Binder mutations against a Myxococcota cell surface protein

The target is a cell surface protein from Myxococcota, or possibly one domain of it.

Target sequence: MSTLRFPAWLSGVGLATLMSLTACGGDDASGEPGPGDDGQRDAGPPPAAASNPFADRVVSFQPGASAGFGQDLFPGVVLGPPRGEGSSAGSLDVLSLGKQGVIVLEFTDIAVVDGPGVDLLVFENAFTRFPETGVVAVSDDGVTWSEFPCDATNRPGGFPGCAGVKPVFSHPDNGISPTDPTVAGGDGFDLATLGVSRARFVRIRDSGANGYSGTSGGFDLDAVAVVNGVSLGSTP

Starting minibinder, the first parent: QLPLSPEEKRLIEEHRREMKPVSAAIDQVQQRLDADPDDEEDLEEYAELAQLREAMAETFWIRRRAIRRKHREELRRQ

This is the structural model for those sequences.
């Protein structure tokens, strides 16, 4: 149900035209699936992907002030693929960490390894001019941590080393690969910069330098993904 | 985990529909700021749009939580 009231900030935009466009939206009809099979001739379920590049469990979560958003969806909200809404809309399935809140995630079927370029993506669908930054650390044993430097007060420098700076484009519904750092969005982290060869855990801490109001304050975690990985249990 | 109910799906669709014009306005202001990053009127408009987006997100989450609570209660009564 659309409201008929218009805030003053929309007076120059022609809001009535935008409302008409939404009423005429028939363009979201998906293409027809063919009348044929999608592989269902075999009675068994399709094989699970050989590896799941996303976090498998939350080891711990300690929310900070102004957290709350997404907690009813916890823990699944931060597991699995990102659900990005692009550069100009907020993501719907995120977990607010709150001020200096901390979350620790575990990969149980694939580990992050030091490969070419970006090895790990952290997805927080940043609002382009108001990023909410997070500090990323990695660990192979959940005890010894290596932390990426994050300059959370350096807006002119683009908050180097922080998560939560770039918007998220990858979504299960749009086919953008969540493990391709050239298209997925999010913030990339290269283990080589820490001298780390492998990680099974990721820790994200709200930087403490963000906006904190309501229940969606601070870093809003969508997902993490392995870009360069090895199956856990692989024999060397 | 709780599967999406029809009511929850309708809320998500409604939110996306209402967000579309706001996102378009943000995109337009961002394009102007890309060309002139220090324009004070555009920076103010961007901040106002950001505040609107945050308010819509808060409202969406409050409504989603209420729908999900009702759905869980209905399933418990089965």
């Amino acid at each position: 149900m659309s409201t008929l009231r218009f805030p003053a900030w929309l007076s120059g935009v022609g809001l009535a035209t935008l409302m008409s466009l939404t009423a005429c939206g028939g363009d979201d009809a998906s293409g027809e699936p063919g009348p044929g099979d999608d592989g269902q001739r075999d009675a068994g379920p399709p094989p699970a992907a050989a590896s799941n590049p996303f976090a498998d469990r939350v080891v711990s979560f300690q929310p900070g002030a102004s957290a709350g958003f997404g907690q009813d969806l916890f823990p699944g909200v931060v597991l699995g693929p990102p659900r990005g809404e692009g550069s100009s809309a907020g993501s719907l399935d995120v977990l607010s960490l709150g001020k200096q809140g901390v979350i620790v995630l575990e990969f149980t079927d694939i580990a992050v390894v030091d490969g070419p370029g970006v090895d790990l993506l952290v997805f927080e669908n940043a609002f382009t001019r108001f990023p909410e930054t997070g500090v990323v650390a990695v660990s192979d044993d959940g005890v010894t941590w290596s932390e990426f430097p994050c300059d959370a007060t350096n807006r002119p420098g683009g908050f180097p080393g922080c998560a939560g700076v770039k918007p998220v484009f990858s979504h299960p519904d749009n086919g953008i690969s969540p493990t391709d750092p050239t298209v997925a969005g999010g913030d990339g982290f290269d283990l080589a910069t820490l001298g780390v060869s492998r990680a099974r855990f990721v820790r994200i801490r709200d930087s403490g330098a963000n906006g904190y109001s309501g229940t969606s304050g601070g870093f809003d975690l969508d997902a993490v993904a392995v870009v360069n990985g090895v199956s856990l249990g692989s024999t060397p | 985990q709780l599967p999406l109910s029809p009511e929850e799906k309708r809320l998500i669709e409604e939110h996306r529909r209402e967000m579309k014009p706001v996102s378009a306005a943000i995109d337009q202001v961002q394009q102007r700021l890309d060309a002139d990053p220090d324009d004070e009127e555009d920076l103010e408009e961007y901040a106002e749009l950001a505040q609107l987006r945050e308010a819509m997100a808060e409202t969406f989450w409050i409504r989603r939580r209420a729908i999900r609570r009702k759905h869980r209660e209905e399933l418990r009564r089965q």

All structures and effects on binding described here are computed, and none has been tested experimentally.

Carrying Glu18Gln/Ile26Val/Arg64Asn, the binder is predicted to bind far worse than the parent. In the parent, Ile26 on the first helix rests against target Ser88 and Phe127, while Arg64 on the second touches target Leu73 and forms a salt bridge with Asp93. Glu18 has no stable contact. Valine shortens a hydrophobic side chain and asparagine removes a charge, so either could contribute, but the variant cannot be placed reliably on the target.

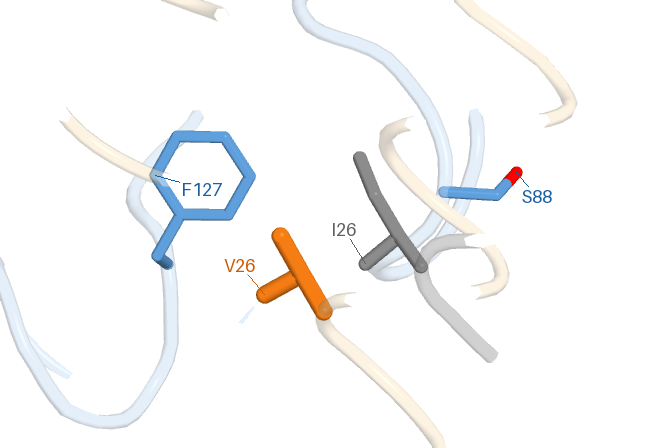
Ile26Val beside target Ser88 and Phe127, with the old side chain gray, the new one orange and target residues blue. Only one of the repeated predictions is pictured each time, with dashes for its possible hydrogen bonds; a bond that most other predictions lack is treated as absent in the text.

His15Trp/Arg53Gln/Arg72Asn appears highly detrimental to predicted binding. The parent's His15 touches target Leu92, its Arg53 lies against target Ala89 and Phe127, and its Arg72 pairs with target Asp72. Asparagine cannot keep that salt bridge, although without a dependable model of the complex no single mutation can be blamed.

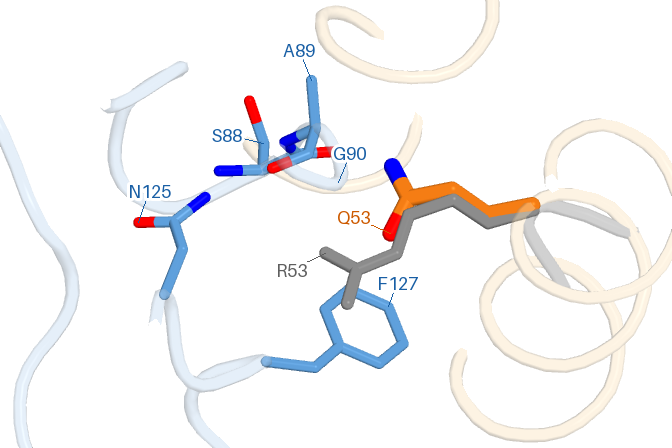
Arg53Gln, overlaid on the parent's pose, near target Ala89 and Phe127.

Let's talk about Phe60Ile/Arg68Glu. It is expected to hurt binding severely, and the binder's position becomes uncertain. Phe60 originally contacts target Leu92, while Arg68 lies along target Asp72 and Leu73, pairing with the aspartate. Glutamate would turn that attraction into repulsion, and isoleucine may cover the leucine less well.

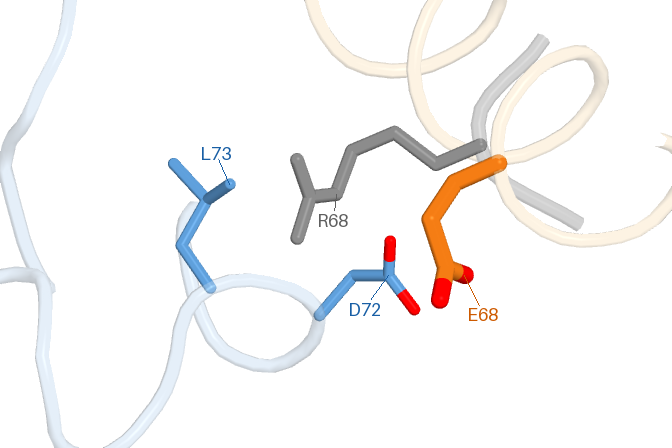
Arg68Glu, overlaid on the parent's pose, near target Asp72 and Leu73.

With His15Tyr alone, the binder is predicted to bind worse than the parent. Histidine sits against target Leu92, whereas the tyrosine variant settles into no reliable arrangement. A larger ring may fit poorly here in the parent's orientation.

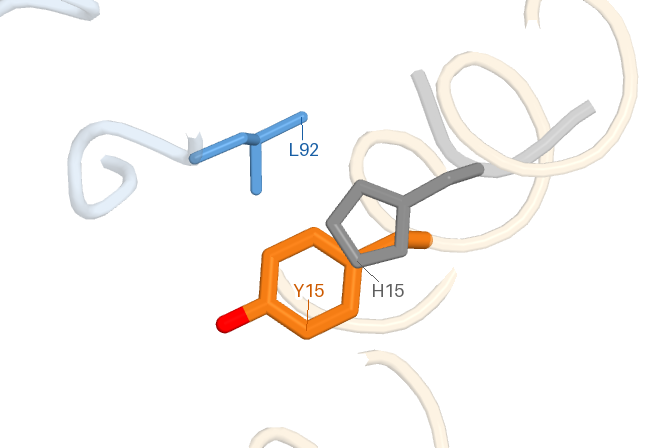
His15Tyr beside target Leu92.

Ile26Tyr/Trp61Leu looks strongly detrimental to computed binding, and its placement is also unresolved. The parent's Trp61 covers the target loop of Gly68, Phe69 and Gly70. Glycines leave backbone exposed for a flat ring to lie on, which leucine would imitate poorly. Tyrosine at 26 may also crowd target Ser88 and Phe127.

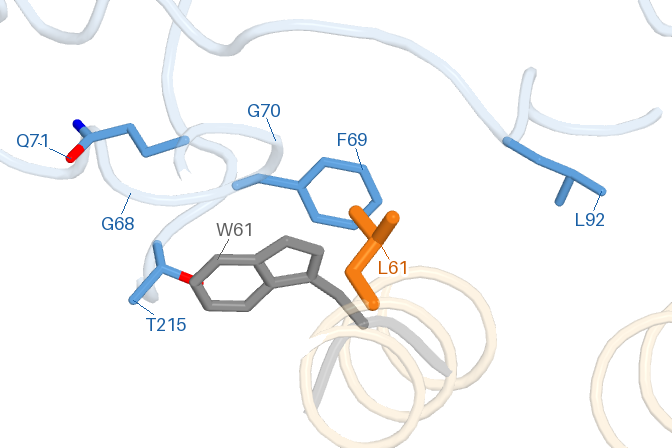
Trp61Leu, overlaid on the parent's pose, near target Gly68, Phe69 and Gly70.

Consider Ala50Lys/Arg68Trp. It greatly weakens predicted binding and yields no trustworthy complex. Lysine puts a charge where alanine meets target Phe127 and Phe130, and tryptophan removes the charge that pairs with target Asp72. Either could be costly.

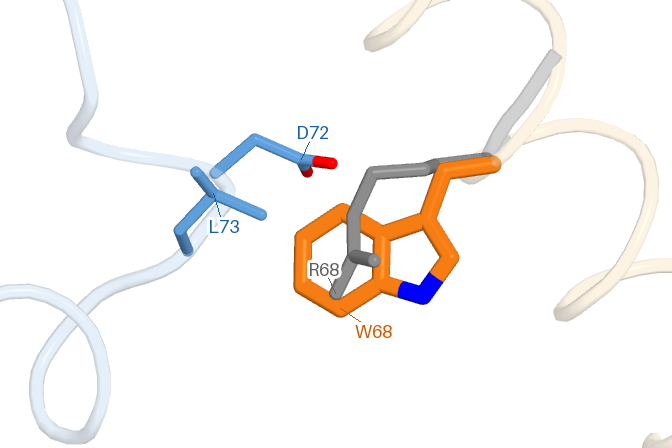
Arg68Trp, overlaid on the parent's pose, near target Asp72 and Leu73.

Carrying Glu14Tyr/His15Trp/Tyr46Gln, the binder is predicted to bind about like the parent, but in a different orientation. Glu14 had no lasting contact, whereas Tyr14 meets target Phe69, Leu92 and Phe127 and hydrogen-bonds to the Gly90 backbone. Trp15 leaves target Leu92, and Gln46 gives up the tyrosine's hold on target Phe127, Arg129 and Phe130. Gains and losses may cancel, and the starting design remains the parent.

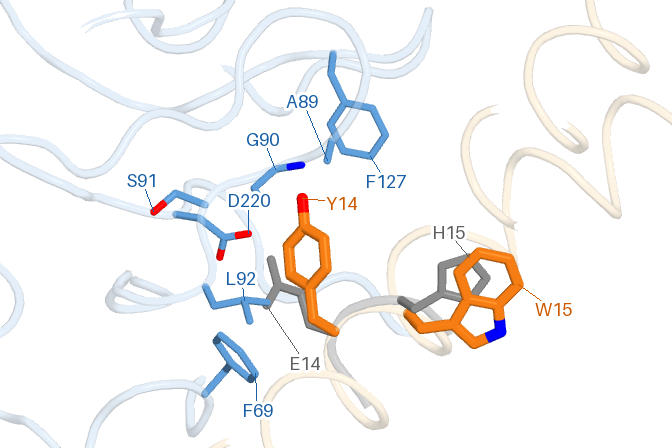
Glu14Tyr/His15Trp near target Phe69, Gly90, Leu92 and Phe127, with the parent overlaid on the new pose.

Gln30Asp appears beneficial to predicted binding. Glutamine on the first helix merely touches target Arg129. Aspartate keeps that contact and adds a salt bridge and a backbone hydrogen bond to it. The binder shifts, and its Ala50 loses target Phe130, but the new charge pairing seems to outweigh this. This variant becomes the parent.

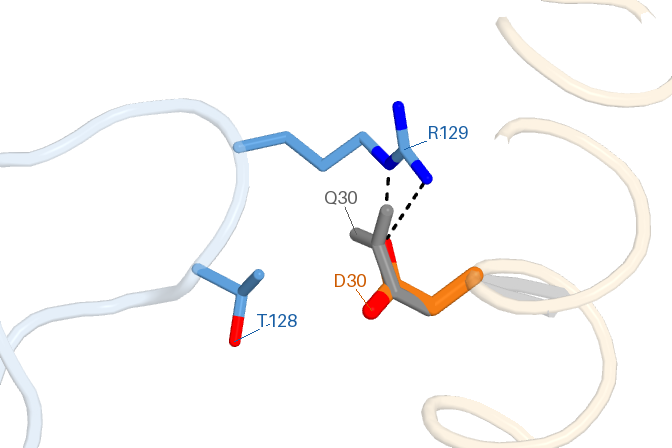
Gln30Asp near target Thr128 and Arg129, with the parent overlaid on the new pose.

Let's talk about Met19Ala/Arg53Asn/Ala57Met. It is expected to help binding greatly. Ala57 only grazes target Phe69, while the longer, flexible methionine reaches both Phe69 and Leu92, plausibly filling a hydrophobic gap. Asn53 keeps target Phe127 but releases Ala89, and Ala19 drops a marginal contact with that same alanine. As the binder shifts, its Glu58 meets target Gly214 and its Arg68 hydrogen-bonds to the target Asp72 backbone. The credit cannot be divided, and all three mutations pass into the new parent.

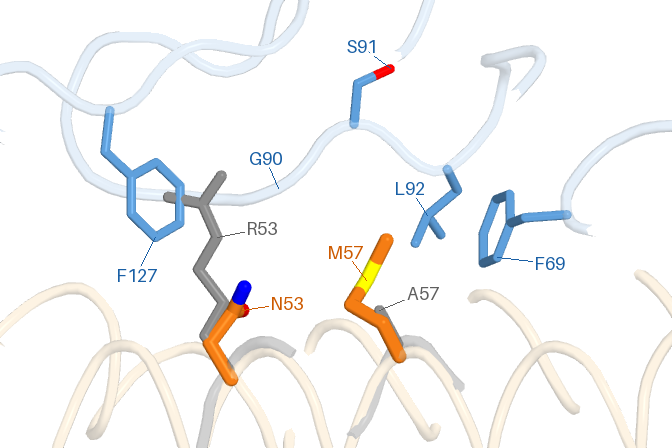
Arg53Asn/Ala57Met near target Phe69, Leu92 and Phe127, with the parent overlaid on the new pose.

With Leu49Ile/Arg72Met, the binder is predicted to bind worse than the parent. Neither side chain at 49 holds on to the target, but methionine at 72 loses the salt bridge to target Asp72, the likelier cause. The binder's Trp61 also slides from target Gly70 and Leu73 toward Gly68 and Thr215.

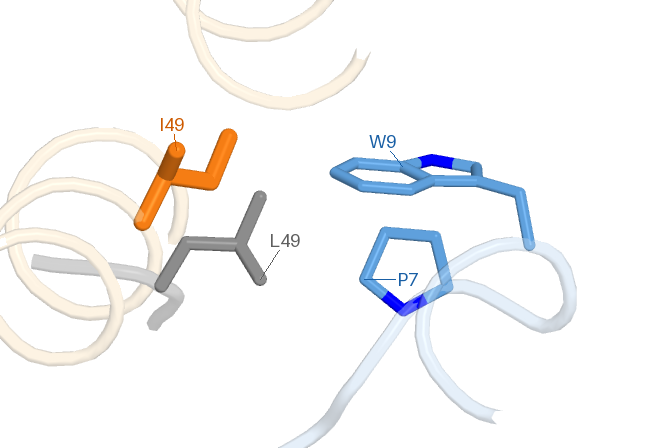
Leu49Ile with target Pro7 and Trp9.

Asp30Gln/Asn53Arg/Trp61His appears very damaging to modeled binding. Gln30 touches target Arg129 and Arg155 but lacks the salt bridge, and the restored Arg53 misses target Phe127, which Asn53 contacts. Trp61 spans target Phe69, Gly70, Asp72 and Leu73, while the smaller histidine keeps only Phe69. Undoing Asp30 probably explains part of the decline, and reduced loop coverage may add to it.

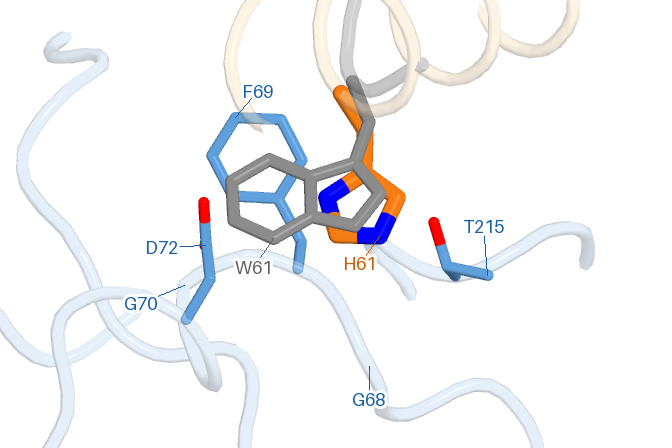
Trp61His near target Gly68, Phe69, Gly70 and Asp72, with the parent overlaid on the new pose.

Now take Glu58Asp. It leaves predicted binding essentially unchanged. Both acids touch target Gly214 and Thr215 and hydrogen-bond to the threonine's side chain and backbone. A shift seems to accommodate the shorter residue, bringing binder Ala50 back to target Phe130 while separating binder Arg64 from target Asp93. The parent keeps Glu58.

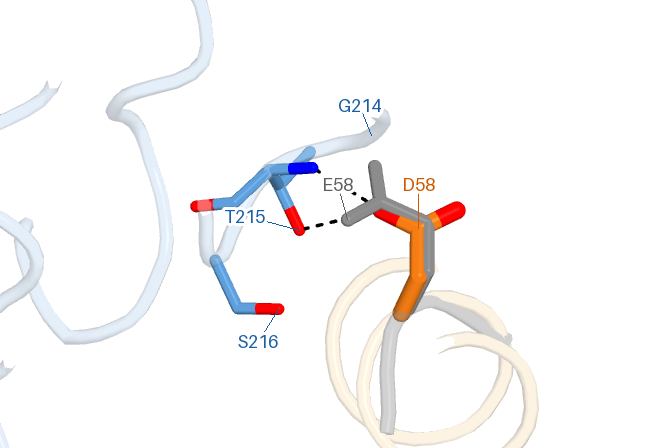
Glu58Asp near target Gly214, Thr215 and Ser216, with the parent overlaid on the new pose.

Carrying Glu18Asp/Ala50Ile, the binder is predicted to bind better than the parent. Ala50 has no persistent contact in this parent, whereas isoleucine reaches target Phe127 and Phe130, whose rings suit a larger nonpolar neighbor. Neither acid at 18 engages the target, so Ile50 is the likelier contributor, though it is not tested alone. The binder shifts, its Asn53 leaving target Phe127 and its Leu52 meeting target Leu10. This variant becomes the parent.

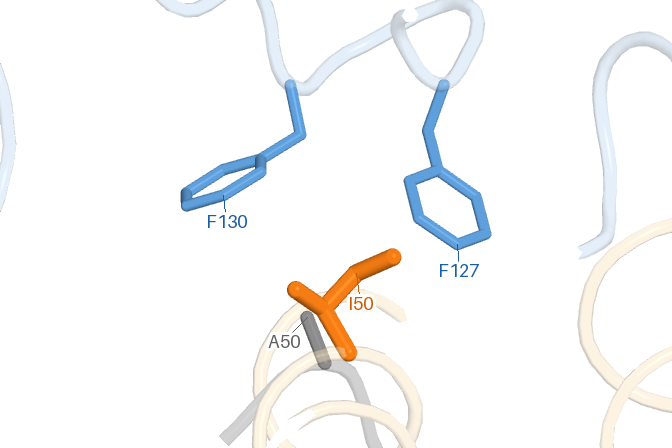
Ala50Ile beside target Phe127 and Phe130.

Glu48Gln appears inconsequential for predicted binding. Glutamate touches target Phe6 and glutamine does not, and binder Leu52 also loses target Leu10. These contacts near the target's N-terminus seem to matter little, and Glu48 stays.

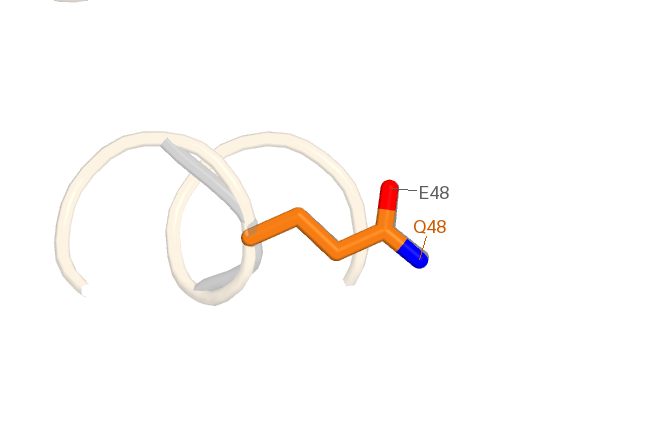
Glu48Gln, with the parent overlaid on the new pose.

Let's talk about Ser23Ala/Met57Ala/Trp61His. It is expected to hurt binding. Ala23 still touches target Ala89 but has no hydroxyl to bond with the Ser88 backbone. Ala57 gives up target Leu92 and only brushes Phe69. His61 retains target Gly68 and Phe69 and gains Thr215, but loses Gly70, Asp72 and Leu73. Binder Arg68 and Arg72 also lose their salt bridges to target Asp72, though Arg64 gains one. The decline may be shared among these changes.

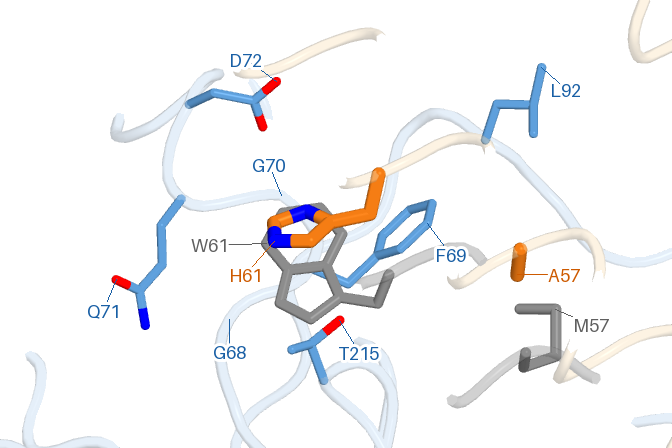
Trp61His/Met57Ala near target Gly68, Phe69, Gly70, Asp72 and Leu92.

The best design overall carries Glu18Asp/Met19Ala/Gln30Asp/Ala50Ile/Arg53Asn/Ala57Met. Its interface is modeled with confidence, and it is predicted to bind far better than the starting design.

Final sequence: QLPLSPEEKRLIEEHRRDAKPVSAAIDQVDQRLDADPDDEEDLEEYAELIQLNEAMMETFWIRRRAIRRKHREELRRQ

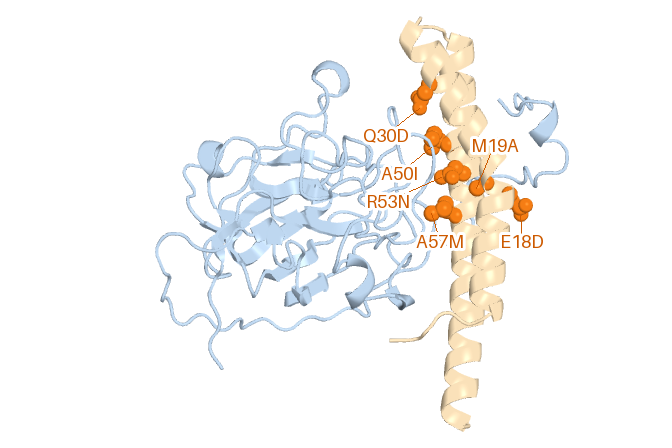
The whole final complex, with the target pale blue, the binder pale orange and side chains that differ from the start as orange spheres.

For this target, the predictions favor an aspartate at binder position 30 to pair with target Arg129, the only gain traced to a single mutation. They also favor nonpolar side chains long enough to reach the target's hydrophobic residues: Ile50 against Phe127 and Phe130, and Met57 against Phe69 and Leu92. Both arrive with other mutations, so their individual worth is inferred.

The models further support keeping the binder's broad Trp61 ring over the target's Gly68 to Leu73 stretch, with Arg64, Arg68 and Arg72 facing target Asp93 and Asp72. Every variant replacing one of these fares worse, although always with other changes present. Binder Ile26 and Phe60 seem worth keeping on the same terms, while position 58 accepts either acid and position 48 tolerates glutamine. The predictions argue against tyrosine at 15 and, less directly, against lysine at 50, a smaller side chain at 61, or removing positive charge opposite target Asp72.